# Reading a nanobody interface with a YlxR domain-containing protein

The starting design is a 124-residue nanobody modelled against a YlxR domain-containing protein. Every structure and binding effect described here comes from computation, and none has been measured.

Target: MPTHSVPTEGSAPLRTCIGCRRREDQNLLVRLALDPSTETRSVTVDLRRRLPGRGAWLHPATDCLQVALRRRAFHRAFRGPVETDSLTDLFEQTVTSAPPMTAEEQDTPALTTDNESGSEI

Starting nanobody: QVQLQESGGGLVQAGGSLKLSCTASGLTSDTQILGWFRQIARKKREFVASIIIIFDLTNYLDSVKGRFIISRDDAKNTLYLQMNSLKPEDTAVYYCAALGRDRGPNPSELFDYWGQGTQVTVSS

Numbering runs sequentially along each chain, without an antibody numbering scheme. The binder's CDR2 loop sets I52, I54 and F55 against a hydrophobic target patch that includes V30, V45, L47, P60 and F91. Binder S50 and N59 hydrogen-bond to the backbone of target N27. CDR1 lies over target L28, P60 and A61, and CDR3 reaches target H59.

Each mutant is compared with the parent sequence, the best design so far. Replaced residues always belong to the binder, and their contact partners to the target.

## CDR3 and the surface around target H59

What do L99F, P105T, L110F and F111Q do together? L99 touches target L28 and L110 touches H59, while P105 grazes R70 and F111 has no steady partner.

Result: The modelled interface improves, and this mutant becomes the parent sequence. Both new phenylalanines keep the old partners, while T105 and Q111 make no lasting contact. The rings may cover L28 and H59 more fully, though no replacement is isolated.

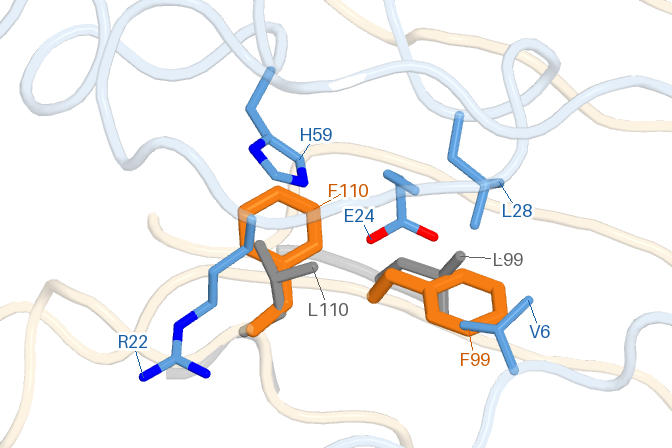
L110F and L99F near target L28 and H59, with old side chains gray, new ones orange and target residues blue. Dashes in these pictures mark polar contacts in a single prediction; the description keeps to bonds found in a majority of the models.

How does the design respond to S108A and D112L? S108 brushes target R22, and D112 hydrogen-bonds to S5.

Result: The mutant ranks worse. The pose shifts, L112 only skims E24 and L28, and binder F99 trades L28 for H59. Leucine cannot make aspartate's side-chain hydrogen bond, which may contribute.

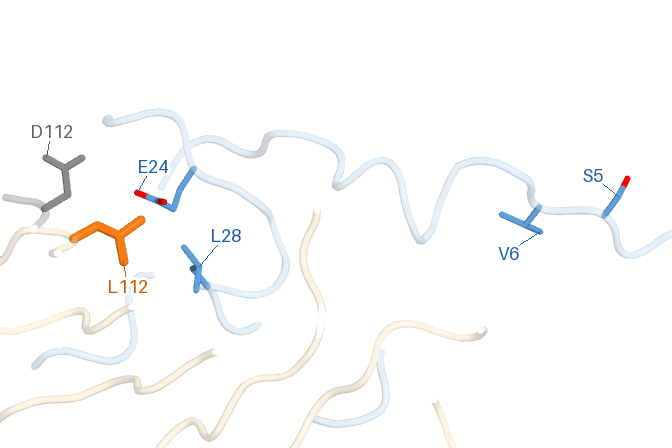
D112L with target S5, E24 and L28.

What follows from I33L, L34D, F55W and S108G? I33 rests on target L28 and P60, L34 on M101, and F55 in the hydrophobic patch. S108 brushes R22.

Result: The set is predicted to weaken binding greatly, and no reliable placement emerges. Tryptophan may crowd the patch, or aspartate may disturb the nanobody's fold at a normally hydrophobic position.

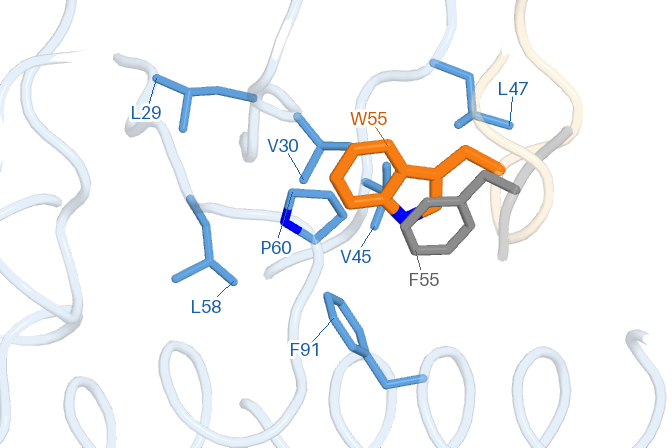
F55W, overlaid on the parent pose, with target V30, V45, L47 and F91.

What about P107Y, E109D and F110Y? P107 has no steady partner, E109 forms a salt bridge with target R22, and F110 lies against H59.

Result: The modelled interface deteriorates. In a shifted pose, Y107 touches C20 and hydrogen-bonds to R71, and Y110 keeps H59. However, D109 loses R22, perhaps because aspartate is too short, and binder contacts with target M101 disappear.

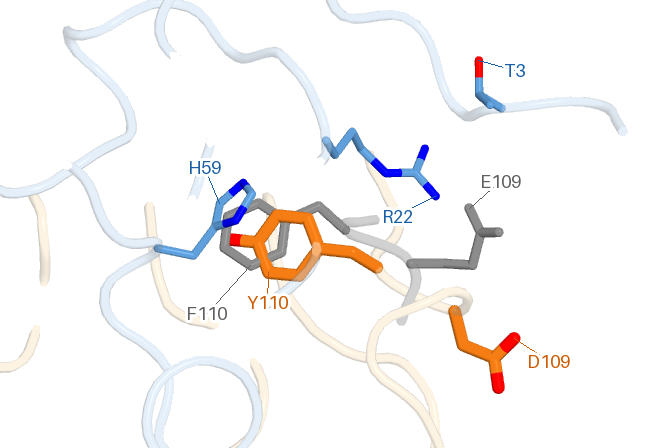
F110Y and E109D with target R22 and H59.

## CDR1 and its neighboring loops

How do L27Y and R103L fare? L27 touches target M101, and R103 only grazes T62.

Result: The pair is expected to hurt. Neither new side chain finds a steady partner. Losing the nonpolar contact with M101 is one possible cause.

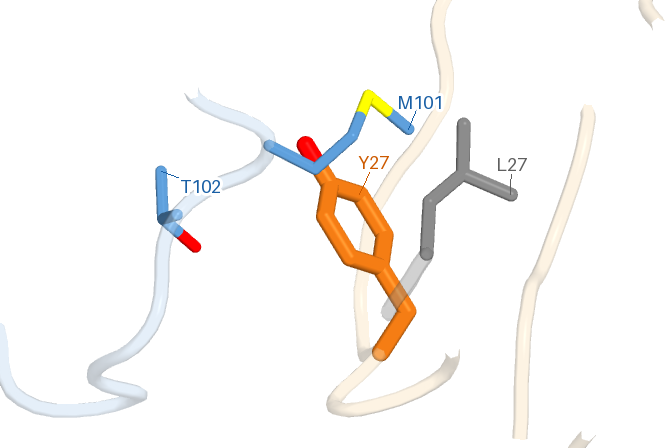
L27Y with target M101 and T102.

What happens with T31I, Q32K and R101P? T31 has no stable contact, Q32 lies on target P60 and A61, and R101 forms a salt bridge with D63.

Result: This combination is predicted to stabilize the complex and becomes the parent sequence. K32 keeps both partners, P101 touches D63 without the salt bridge, and binder F110 gains A61 as the pose moves. Binder L27 and L34 leave M101, so those contacts appear dispensable. Proline may stiffen CDR3 usefully, but the contacts alone do not explain the gain.

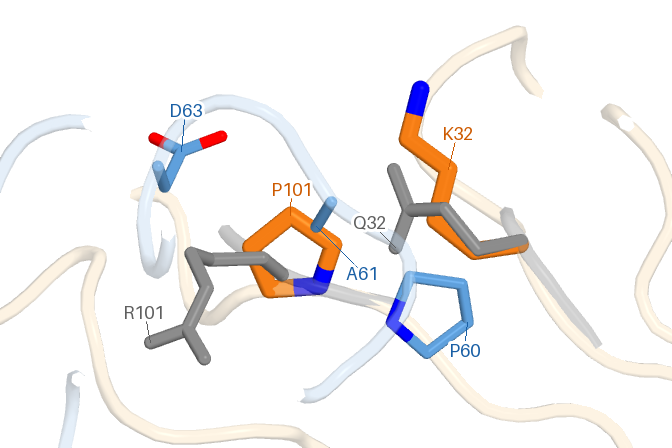
R101P and Q32K with target P60, A61 and D63.

Where do K32Y, S50Q and L57R lead? K32 covers target P60 and A61, S50 bonds to the N27 backbone, and L57 lightly touches V30 and L47.

Result: The mutant ranks far worse, with no dependable binding geometry. Glutamine may overfill serine's space, and arginine brings charge to a nonpolar edge.

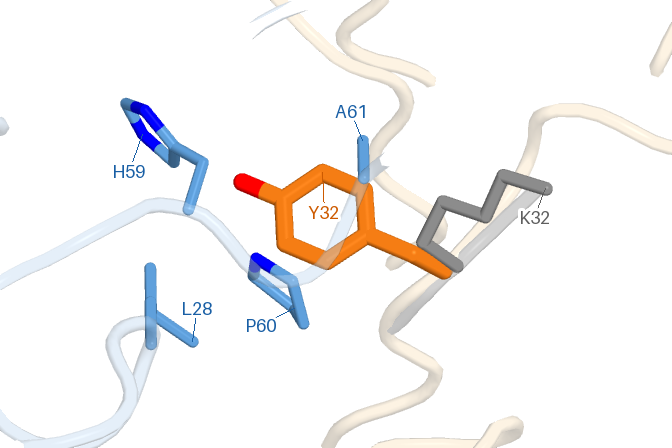
K32Y, overlaid on the parent pose, with target P60 and A61.

## CDR2, CDR3 and the surface around target P60

What is the effect of I53H, I54L and S108T? I53 has no steady partner, I54 touches target P60, F91 and T94, and S108 skims C20, C64 and V67.

Result: These replacements are predicted to weaken binding. The pose shifts, L54 adds V95, T108 settles against V67, and H53 remains without a partner. The added contacts leave the decline unexplained.

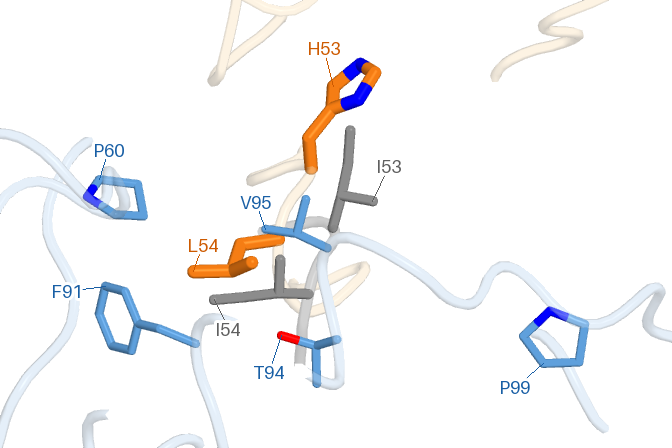
I54L and I53H with target P60, F91, T94 and V95.

How do I52T, I54N and D112H compare? I52 rests on target V30 and P60, and I54 on P60, F91 and T94. D112 now has no lasting contact.

Result: The modelled interface deteriorates sharply, leaving the binder's position uncertain. Polar side chains at 52 and 54 probably suit this oily surface poorly, since burying them costs hydrogen bonds to water.

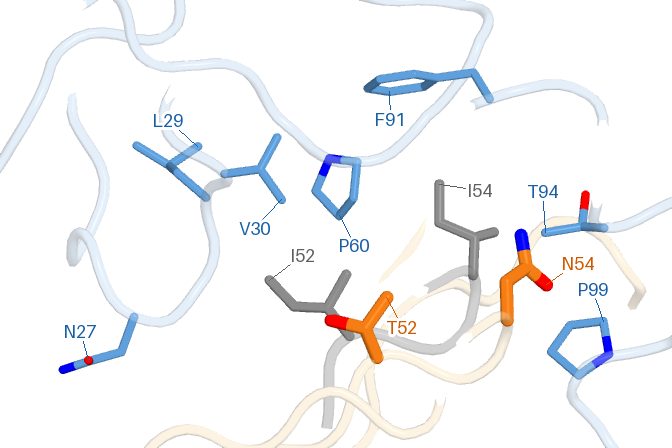
I54N and I52T, overlaid on the parent pose, with target V30, P60 and F91.

What comes of K32N, L57Y, N59D and F110Y? K32 touches target P60 and A61, L57 grazes V30 and L47, N59 bonds to the N27 backbone, and F110 covers H59 and A61.

Result: They are expected to hurt severely, and no trustworthy pose is found. Aspartate lacks asparagine's hydrogen-bond donor, a plausible cause among several.

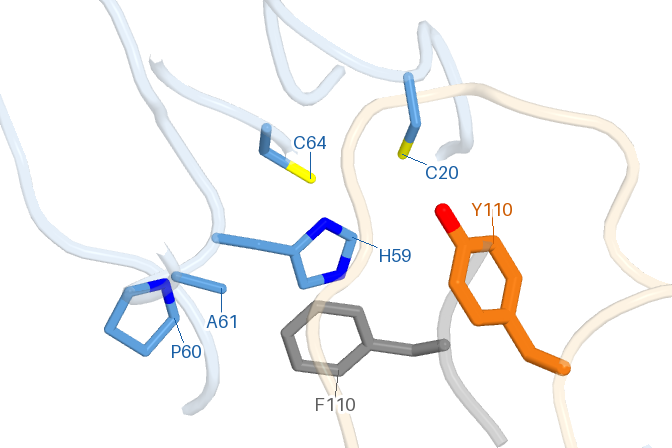
F110Y, overlaid on the parent pose, with target H59 and A61.

What if I31T and K32Q restore the starting residues, alongside D102K and Q111F? Of the outgoing residues, only K32 has steady partners, target P60 and A61.

Result: The mutant ranks worse. The pose shifts, Q32 holds P60 without A61, and T31 brushes T102. K102 and F111 find no partner. The lost A61 contact may matter, but the CDR3 replacements could also be responsible.

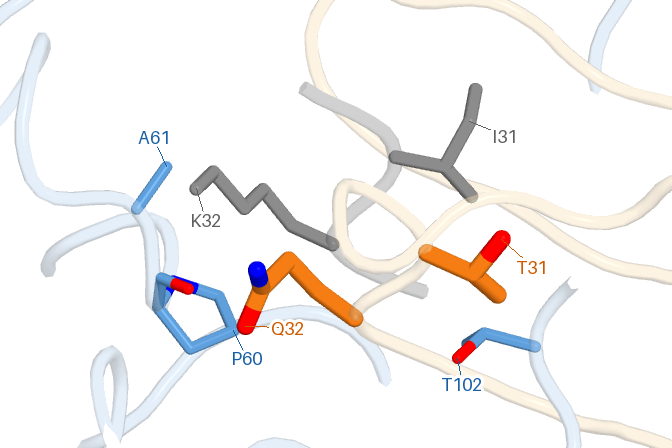
K32Q and I31T with target P60, A61 and T102.

What do I54V, T58W and S108T bring? I54 touches target P60, F91 and T94, T58 has no steady contact, and S108 skims C20, C64 and V67.

Result: Predicted binding is about unchanged, so the parent sequence stays. In a shifted pose, the smaller V54 only grazes the patch, while W58 reaches M101 and T108 meets V67. Gains and losses may cancel.

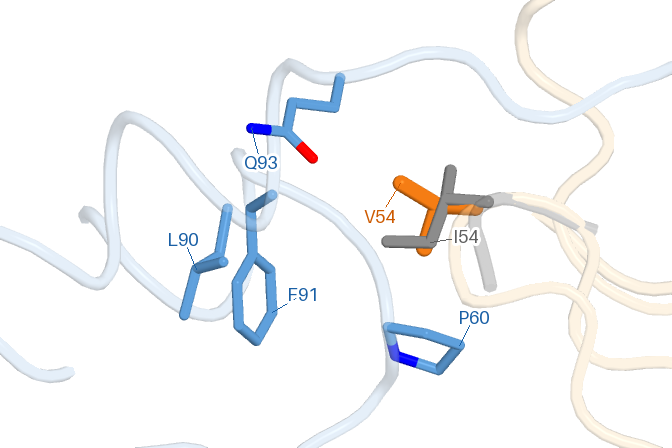
I54V with target P60, L90, F91 and Q93.

How does the complex take K32E, L57Q, F110I and D112Y? K32 touches target P60 and A61, L57 brushes V30 and L47, F110 covers H59 and A61, and D112 lacks a partner.

Result: The set is predicted to destabilize the complex greatly, and the placement is unreliable. Removing the ring beside H59 or reversing the charge at binder position 32 could each contribute.

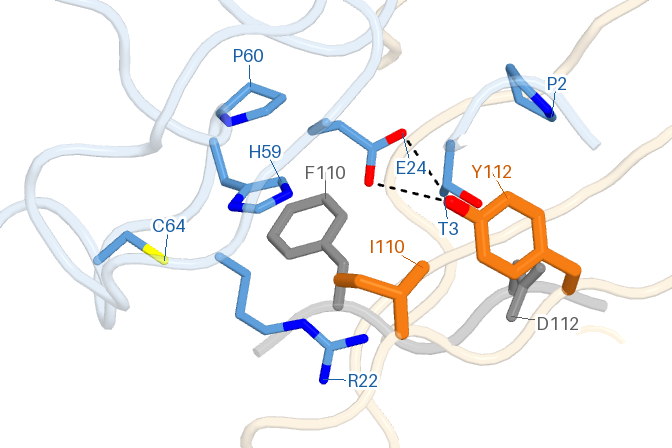
F110I and D112Y with target R22, E24 and H59.

What results from F55D, P101G, R103Q and S108T? F55 sits among target V30, V45, L47 and F91. P101 touches D63, R103 now forms a salt bridge with it, and S108 skims C20, C64 and V67.

Result: This mutant ranks far worse and yields no credible pose. Aspartate would put a charge in the hydrophobic patch, glutamine cannot form the salt bridge, and glycine may loosen CDR3.

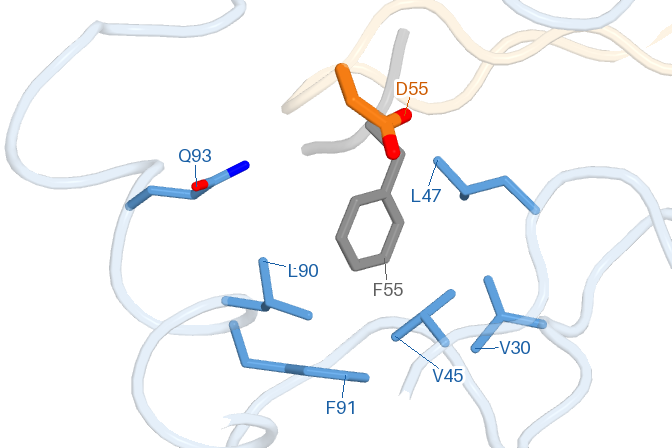
F55D, overlaid on the parent pose, with target V30, V45, L47 and F91.

## The target's N27 and F91 sites

What changes with S50R and N59H? Both outgoing residues hydrogen-bond to the backbone of target N27.

Result: The pair is predicted to weaken binding greatly. Both new residues still bond to N27, but R50 lies close to target R49, and binder F55 loses L47 as the pose shifts. Charge repulsion and added bulk are likely costs.

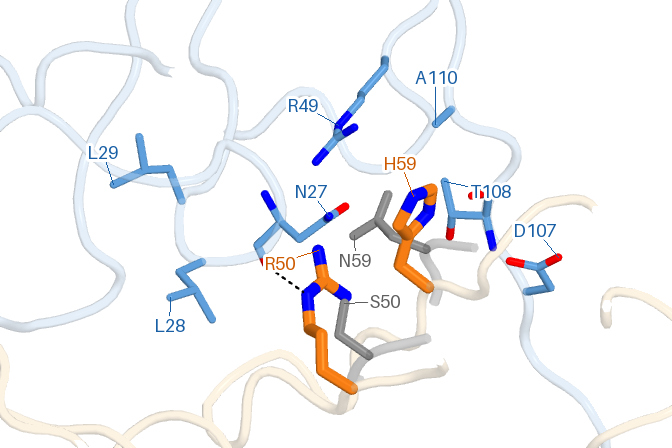
N59H and S50R with target N27 and R49.

What about S50K, I52L, I53F and P107G? S50 bonds to the target N27 backbone, I52 touches V30 and P60, I53 has no steady partner, and P107 grazes D63.

Result: The modelled interface deteriorates badly. K50 keeps the backbone bond but approaches R49. The pose shifts, and F53 gains P99 while binder L52 and F55 lose V30. Lysine, arginine and glutamine at 50 all appear in much poorer mutants, suggesting limited room, with repulsion an extra burden for the charged ones.

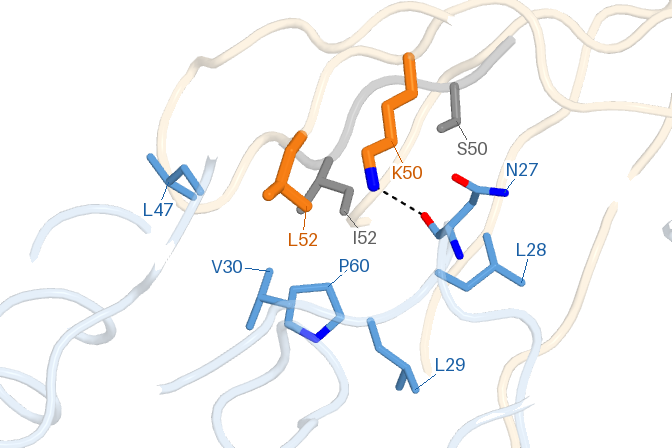
I52L and S50K with target N27, V30 and P60.

How do I54L and S108G perform as a pair? I54 touches target P60, F91 and T94, while S108 skims C20, C64 and V67.

Result: The pair is expected to help and is carried forward as the parent sequence. The pose shifts, L54 keeps only F91, and G108 has no steady contact, so the contacts do not explain the gain. Glycine may let CDR3 settle differently. Both replacements occur earlier in poorer mutants, so their value seems to depend on the accompanying changes.

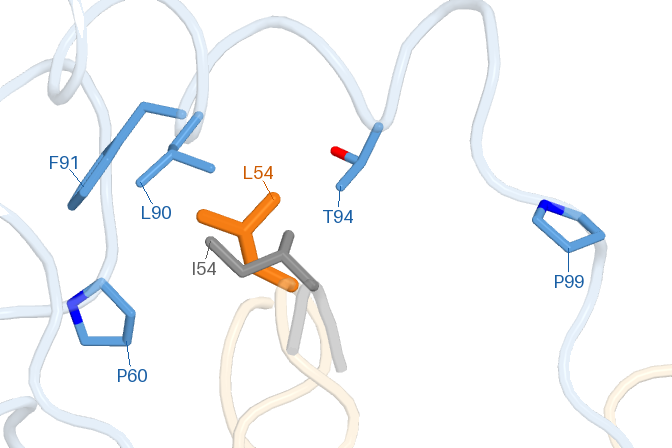
I54L with target P60, F91 and T94.

What follows from L54I, N59V, P101K and F110N? L54 touches target F91, N59 bonds to N27 and R49, and P101 touches A61 and D63. F110 covers H59 and A61 and makes a backbone hydrogen bond to R22.

Result: The mutant ranks far worse. In the shifted pose I54 regains P60 and T94, but V59 loses the hydrogen bonds, N110 loses its partners, and K101 only grazes its own. Binder R103 leaves D63 for E24. These losses probably outweigh the recovered packing.

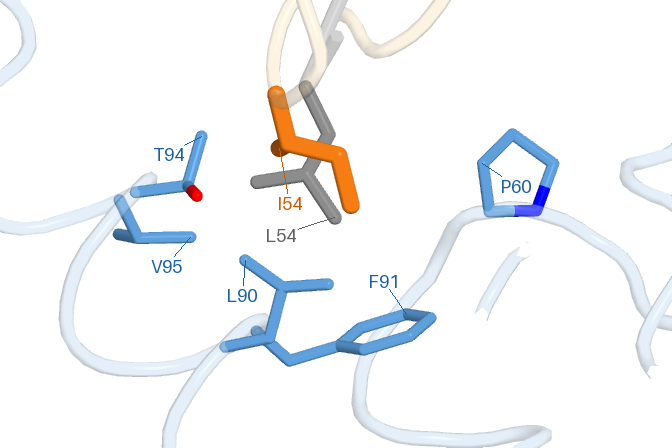
L54I with target P60, F91 and T94.

## The whole interface

The best design carries T31I, Q32K, I54L, L99F, R101P, P105T, S108G, L110F and F111Q. It ranks far better than the start, and its interface is predicted with confidence.

Final nanobody: QVQLQESGGGLVQAGGSLKLSCTASGLTSDIKILGWFRQIARKKREFVASIIILFDLTNYLDSVKGRFIISRDDAKNTLYLQMNSLKPEDTAVYYCAAFGPDRGTNPGEFQDYWGQGTQVTVSS

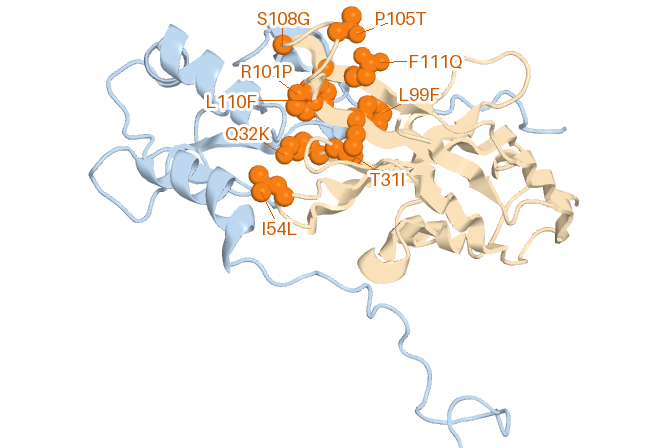
The final complex, with the target pale blue, the binder pale orange and side chains that differ from the start as orange spheres.

Because replacements come in groups, each positional preference is an inference. The predictions favor a hydrophobic CDR2, with binder I52 on target V30 and P60, L54 on F91, L57 on L47, and F55 among V30, V45, L47 and F91. Beside this patch, they favor small, neutral hydrogen-bonding residues, binder S50 and N59, at the backbone of target N27.

Around that center, the preferred design places I33 and F99 on target L28, K32 on A61, and the F110 ring on H59 and A61. Binder P101 and the positively charged R103 meet target D63.

The predictions discourage polar or charged residues at binder positions 52, 54 and 55, and tryptophan at 55. They also argue against long or positive side chains at 50, near target R49, and against giving up the hydrogen bonds at 59 or the phenylalanine at 110. Extra contacts at the rim do not by themselves make a better predicted binder.